# Mutating a minibinder against histone acetyltransferase GCN5

The target was histone acetyltransferase GCN5 from Eurotiomycetidae.

Target sequence: MDELARAPRHGPHFNELRRFLNQIQNHKQAWTFLSPVNKDEVPDYYNVITSPMDLSAMEQRLGQDSYTAPKDLVANLTLIFSNCRPYNDATTVYAKCANKLEKYMWSLIKEIPEWFDLLEE

Starting binder: PFELDDSLSPEENFERLRNLDLDSEEVTGESMRAIVSFLKEHRAEAKAFFAENPDIRSPSDILALFR

Predicted complex (target, then binder):
Amino acid sequence: MDELARAPRHGPHFNELRRFLNQIQNHKQAWTFLSPVNKDEVPDYYNVITSPMDLSAMEQRLGQDSYTAPKDLVANLTLIFSNCRPYNDATTVYAKCANKLEKYMWSLIKEIPEWFDLLEE
Amino acid sequence: PFELDDSLSPEENFERLRNLDLDSEEVTGESMRAIVSFLKEHRAEAKAFFAENPDIRSPSDILALFR
């Protein structure tokens, strides 16, 4: 394979977003969001949640350069969390994971000066 | 950090999970990913085991991992 004919370069935020997403995916509380909810285990989930999102779908979108800015990736993370709370009672492990992972997400953003506009939204 | 023991049978590892506090510091992100993957790989056996032997430390949390 010719080195010069390798896959096209990713968009300008790719490495930064990949690193950020990896940190989220590696968090202890991310386990329930790593893949889509299994319809066989939760038969009514997709009747209630009309805009499902999970970390594997975000990884695919990132690889396809679907995130043009950090705010778009963070919006998908927020969707994961907002889908979780109405569907799951606050005492469930799923809701607790969402709360902990969301706090972690904001803690990471607070360390990235280029992303501070997100803290105002 | 908690690790599954590949030298043990699946049932022996289920018993180790039954006694594990998932909220403890020994359970890391890598631990959770390995536990979830292992339980899903052995889904039928694991569900049967935990139906007869509920997790003492986190009884509802183990079953939640199958979602």

None of these binders was made or tested, and all structures and binding effects are predictions.

## Variant 1

The Asp23Thr/Val27His/Ala64Val/Arg67Trp variant was predicted to bind more tightly than the starting design and became the best design so far. Loop residue Asp23 had only grazed the target's Lys28, whereas Thr23 packed against target Val93 and Lys96 and made backbone hydrogen bonds to Gln29 and Lys100. His27 lost valine's hold on Lys28, but the binder's Glu25 gained a salt bridge there.

In helix 3, Val64 reached the target's Trp31, where alanine had contacted Tyr94. The terminal Trp67 kept arginine's backbone hydrogen bond to target Asn38 and its packing on Val42 and Tyr94, trading Val37 and Asn88 for Tyr87. Added nonpolar packing may have helped, though no mutation could be credited alone.

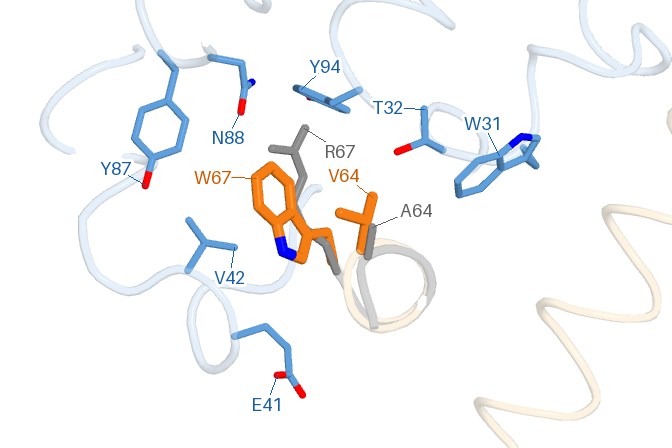
Arg67Trp and Ala64Val near target Trp31, Val42, Tyr87 and Tyr94, with old side chains gray, new ones orange and target residues blue. In every panel, a dashed line is a polar contact in that particular model; the text follows the consensus of the predictions, so the two can differ.

## Variant 2

According to the prediction, Ser31Thr/Arg57Glu bound better than the best design so far, and both mutations were kept. Neither position 31 in helix 2 nor position 57 in a loop steadily touched the target before or after, so contacts did not explain the gain.

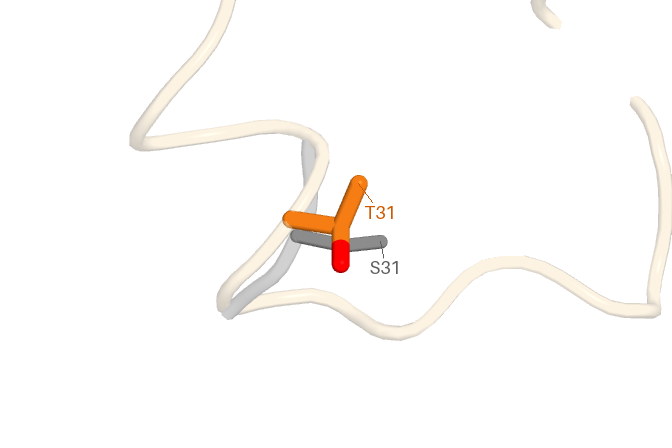
Ser31Thr, with no target residue near enough to draw.

## Variant 3

For Leu22Tyr/Lys40Arg/Arg43Lys/Trp67Arg, binding was expected to fall, and the mutations were discarded. Loop residue Leu22 had packed on the target's Trp31 and Val93, but tyrosine retained only Trp31. Arg67 regained the hydrogen bond to target Asn88 and lost Tyr87. In helix 2, Arg40 added a hydrogen bond to target Ser35, and Lys43 preserved the salt bridge to Glu41, although the binder's Phe66 left that glutamate. The new polar contacts apparently did not offset the lost packing.

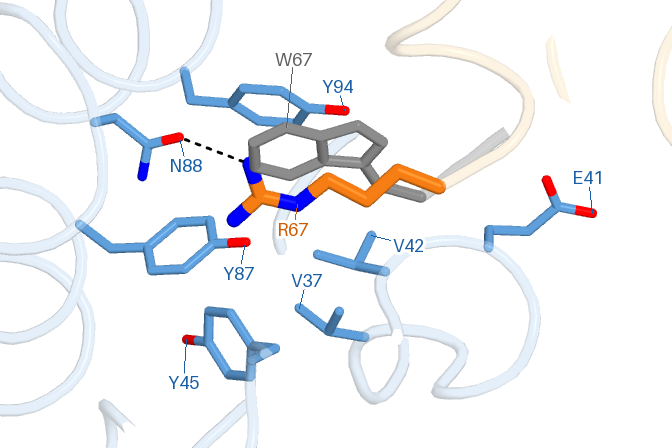
Trp67Arg beside target Val42, Tyr87, Asn88 and Tyr94.

## Variant 4

With Glu25Lys/Val36Glu, the binder was predicted to engage the target far less readily, and no reliable complex emerged. Loop residue Glu25 had formed salt bridges with the target's Lys28 and Lys100, which would probably repel a lysine. Val36 in helix 2 had packed on target Trp31, where glutamate would put a charge against an aromatic ring. Neither mutation was kept.

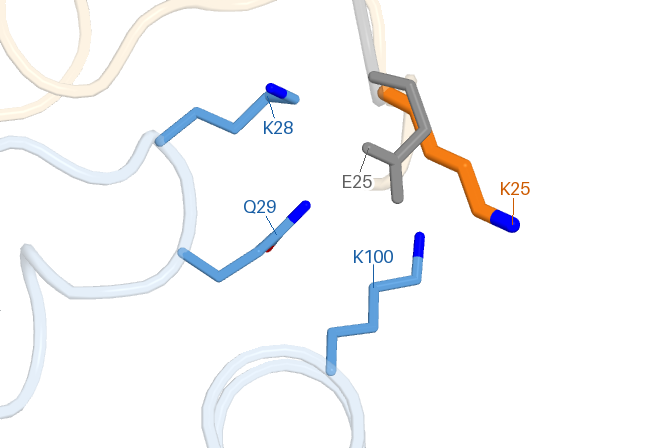
Glu25Lys, laid onto the earlier pose, near target Lys28, Gln29 and Lys100.

## Variant 5

The modelled complex with Gly29Ile/Val64Ile/Leu65Met was much weaker than that of the best design so far, which remained variant 2. In helix 2, Ile29 packed on the target's Asn26 and Trp31, where glycine had only skimmed the surface. However, Ile64 lost target Trp31 and Tyr94, Met65 lost Trp31, and the binder's Phe66 and Trp67 also shed contacts. The added bulk may have displaced helix 3, even though all the new side chains were nonpolar.

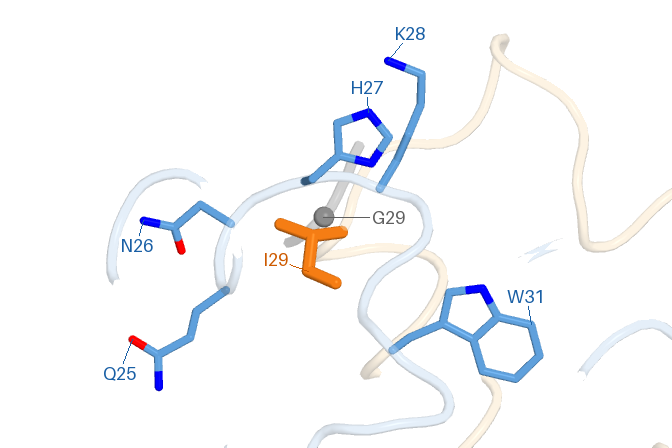
Gly29Ile beside target Asn26, Lys28 and Trp31.

## Variant 6

The prediction had Phe38Tyr/His42Arg/Ile56Pro binding better, and this variant became the best design so far. Positions 38 and 42 in helix 2 and position 56 in a loop made no lasting target contact with either set of side chains. Proline might have stiffened the loop, but the interface itself offered no explanation.

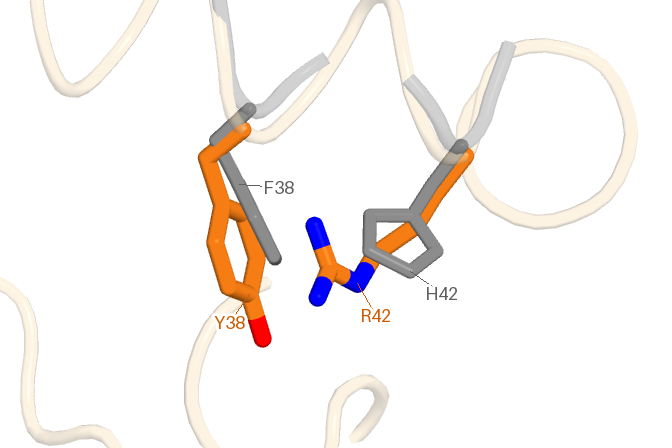
Phe38Tyr and His42Arg, with no target residue within drawing range.

## Variant 7

Binding was expected to fall sharply for Glu25Gln/Met32Asn/Leu65Lys/Phe66Tyr, which could not be placed on the target with confidence and was dropped. Gln25 lacked the charge that had paired with the target's lysines. Met32 in helix 2 and Leu65 in helix 3 had both packed on target Trp31, which probably suited polar replacements poorly. Tyr66 added a hydroxyl to a ring that had rested on target Glu41.

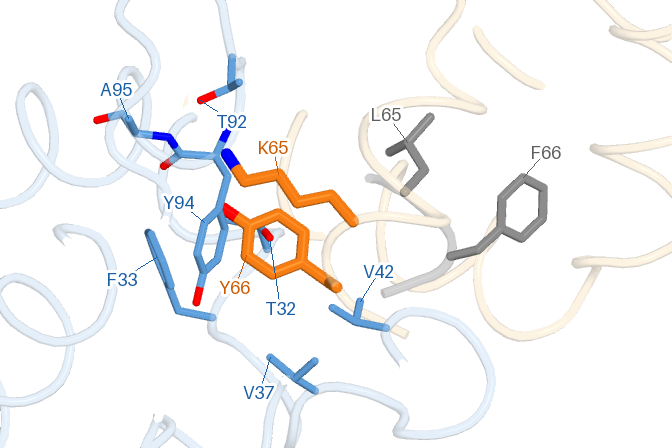
Leu65Lys and Phe66Tyr, laid onto the earlier pose, near target Thr32, Val42 and Tyr94.

## Variant 8

Carrying Thr28Met/Arg43Lys/Asp61Gly, the binder was predicted to bind far less readily and was set aside, with no dependable pose. Loop residue Thr28 had only brushed the target's Lys28. Arg43 had paired with target Glu41, though lysine had managed this too in variant 3. Gly61 removed a side chain that had packed on target Val93, and its flexibility may have loosened helix 3.

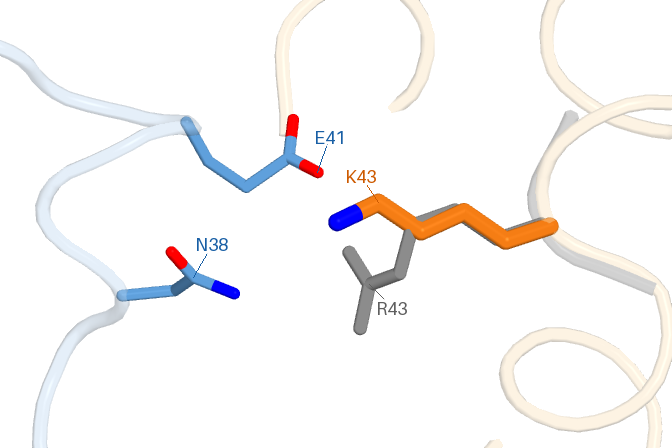
Arg43Lys, laid onto the earlier pose, near target Asn38 and Glu41.

## Variant 9

The Gly29Lys/Met32Leu/Arg33Lys complex was computed to be much weaker, its arrangement was uncertain, and the mutations were dropped. All three lay in helix 2. Gly29 had sat close to the target's Asn26, His27 and Lys28, where lysine could bring crowding and repulsion. Met32 had packed on target Trp31 and Arg33 on Leu34, and their replacements preserved chemical character but changed shape.

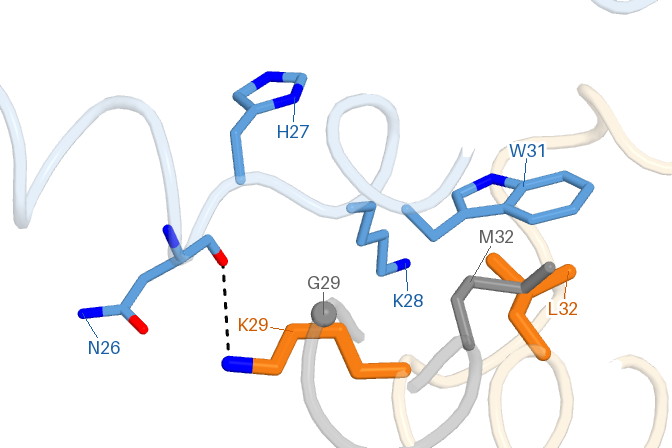
Gly29Lys and Met32Leu near target Asn26, His27, Lys28 and Trp31.

## Variant 10

According to the prediction, Glu25Gln/Arg33Glu/Val36Thr bound far worse than the best design so far, and it was rejected. Without a credible pose, only the old contacts offered clues. Gln25 could not form salt bridges with the target's lysines, Glu33 shortened and reversed the charge of the side chain lying on target Leu34, and Thr36 introduced a hydroxyl where valine had met Trp31.

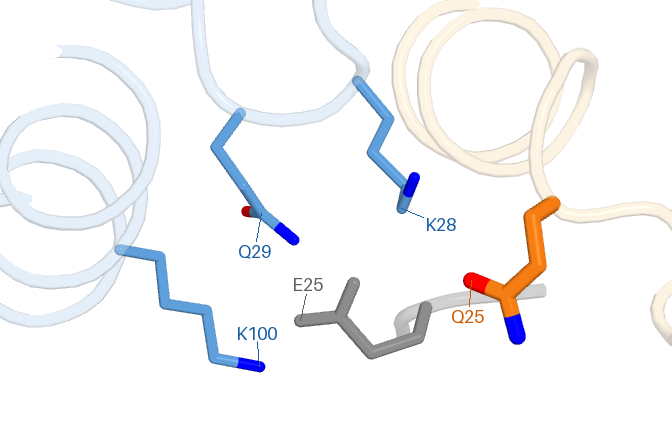
Glu25Gln, laid onto the earlier pose, near target Lys28, Gln29 and Lys100.

## Variant 11

For Leu22Val/Arg33Gln, expected binding dropped steeply, no convincing complex formed, and neither mutation was retained. Leu22 had spanned the target's Trp31 and Val93, while Arg33 had lain against Leu34. Both replacements were shorter and may have fallen short of these surfaces. The loss occurred even with the binder's Glu25 intact.

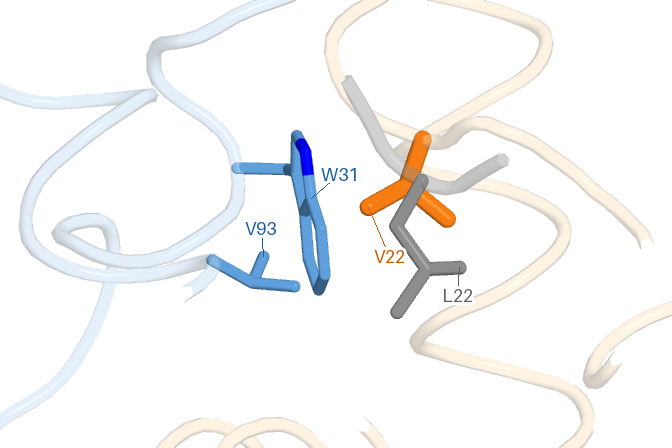
Leu22Val beside target Trp31 and Val93.

## Variant 12

With Leu22Phe/Glu25Met/Met32Ile/Arg33Pro, the binder was predicted to bind much less readily, found no settled position and was discarded. Phe22 and Ile32 changed the shapes of side chains that had fitted against the target's Trp31, and Met25 removed the charge facing target Lys28 and Lys100. Pro33, lacking a backbone amide hydrogen, could also have distorted helix 2.

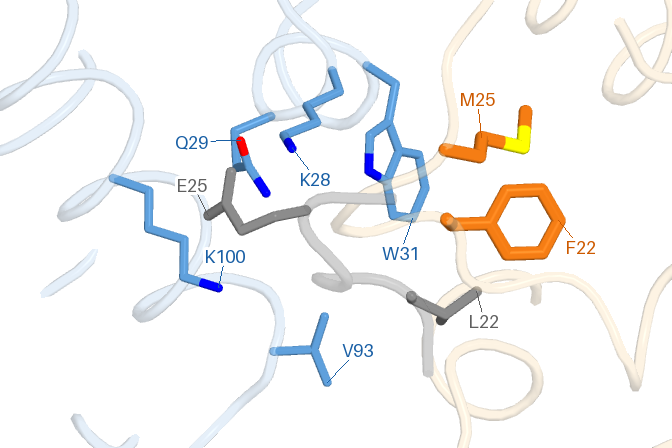
Leu22Phe and Glu25Met near target Lys28, Trp31, Val93 and Lys100.

## Variant 13

The complex with Lys40Ile/Leu65Arg/Phe66Tyr was predicted to be much less tight, so the best design so far stood. Ile40 lost a faint contact with the target's Ser35, and Arg65 left Trp31, merely grazing Glu41 and Val42. Tyr66 moved from target Glu41 to pack on Val37, Val42, Tyr87 and Tyr94, with hydrogen bonds to Asn38 and Asn88. The binder's Pro59 and Ile62 gained contacts, while Asp61 and Val64 lost theirs. Helix 3 seemed to have shifted, gaining new contacts at the expense of its hold on Trp31.

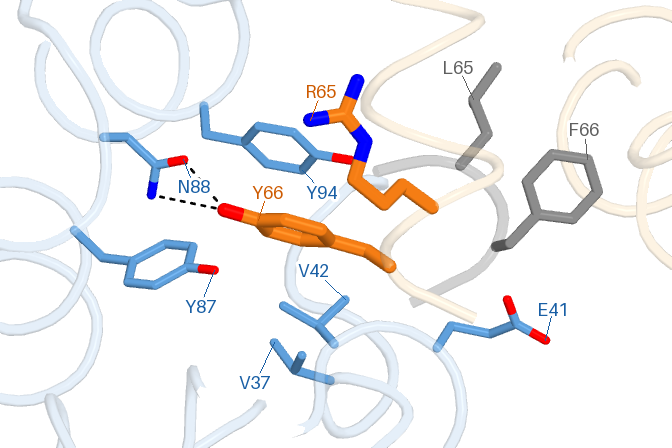
Phe66Tyr and Leu65Arg near target Glu41, Val42, Tyr87 and Tyr94, with the old binder laid onto the new pose.

## Variant 14

The prediction had Leu22Gln/Glu25Gln/Lys47Thr binding far worse, with no trustworthy pose, and it was not carried forward. Gln22 put a polar amide where leucine had met the target's Trp31 and Val93. Gln25 and, in helix 2, Thr47 removed charges that had paired with the target's lysines and Glu41, respectively, plausibly weakening two separate parts of the interface.

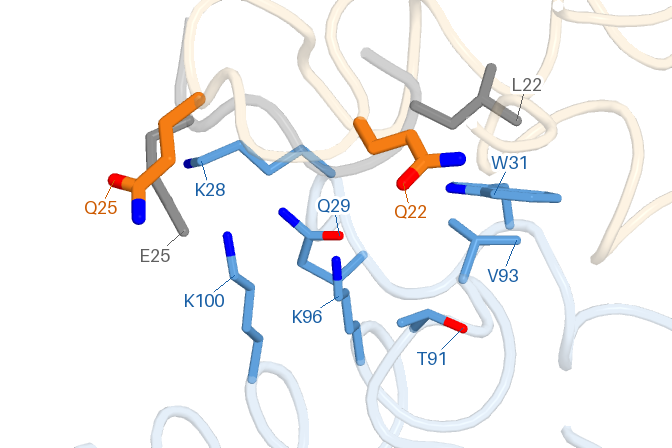
Glu25Gln and Leu22Gln, laid onto the earlier pose, near target Lys28, Trp31, Val93 and Lys100.

## Variant 15

For Thr28Glu/Val64Leu/Phe66Asn/Trp67Leu, binding was expected to fall greatly, the pose was unresolved, and the mutations were dropped. Glu28 offered an opposite charge near the target's Lys28, but this was evidently not enough. Val64 had by now nestled against target Trp31, Val93 and Tyr94, where leucine might fit poorly. Asn66 and Leu67 removed the aromatic rings that had packed on target Glu41, Val42 and Tyr94.

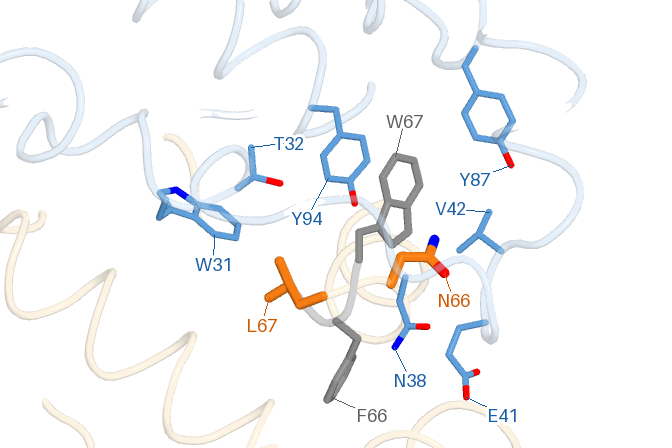
Trp67Leu and Phe66Asn near target Asn38, Glu41, Val42 and Tyr94.

## Variant 16

Bearing Leu22Gln/Glu25Ile, the binder was predicted to engage the target far less readily, could not be confidently positioned and was rejected. Position 22 became polar where it had faced the target's nonpolar Trp31 and Val93, while position 25 became nonpolar where it had faced charged lysines. Either mismatch could have been responsible.

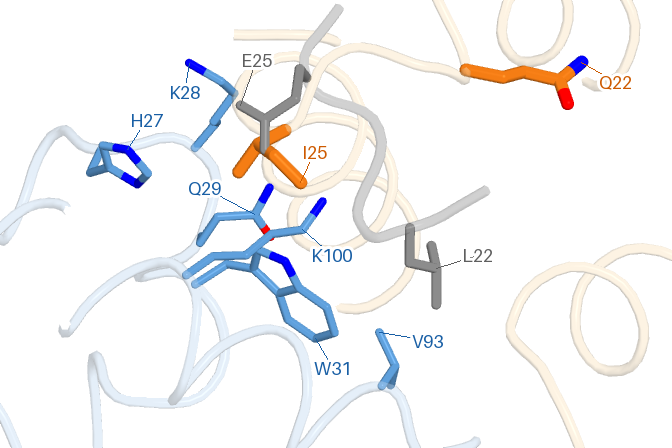
Glu25Ile and Leu22Gln, laid onto the earlier pose, near target Lys28, Trp31, Val93 and Lys100.

## The final design and what the target favors

The best design overall was variant 6, which also carried the mutations of variants 1 and 2. It was predicted to bind far better than the starting design, with a confidently modelled interface.

Final binder: PFELDDSLSPEENFERLRNLDLTSEEHTGETMRAIVSYLKERRAEAKAFFAENPDPESPSDILVLFW

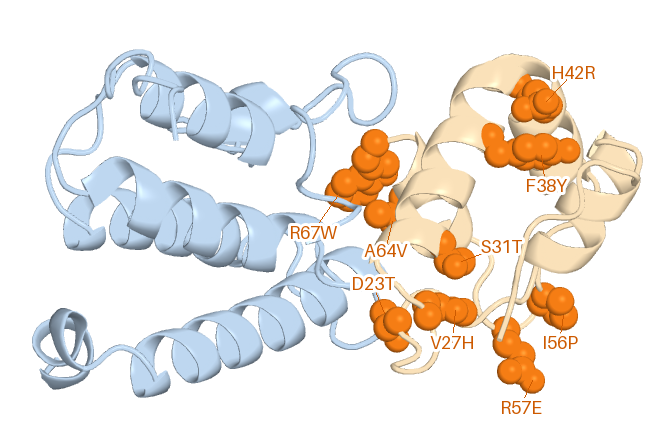
The final complex, with the target pale blue, the binder pale orange and side chains that differ from the start as orange spheres.

The predictions favored a nonpolar cluster around the target's Trp31, supplied by the binder's Leu22, Met32, Val36, Val64 and Leu65. Leu22 and Val64 also reached target Val93, alongside Thr23 and Asp61, and Arg33 lay against target Leu34. At the binder's C-terminus, the favored designs had aromatic side chains, with Phe66 on target Glu41 and Trp67 on Val42 and Tyr94.

Complementary charges flanked this packing: the binder's Glu25 paired with target Lys28 and Lys100, and its Arg43 and Lys47 with target Glu41. Backbone hydrogen bonds tied binder Thr23 to target Gln29 and Lys100, and Trp67 to Asn38.

The predictions disfavored removing the negative charge at binder position 25, enlarging Gly29, replacing Leu22 or Arg33, and putting polar or differently shaped side chains into the cluster around Trp31. Because mutations always came in groups, these preferences remain inferences. Positions away from the interface were also worth varying, since they gave predicted gains while leaving the contacting residues in place.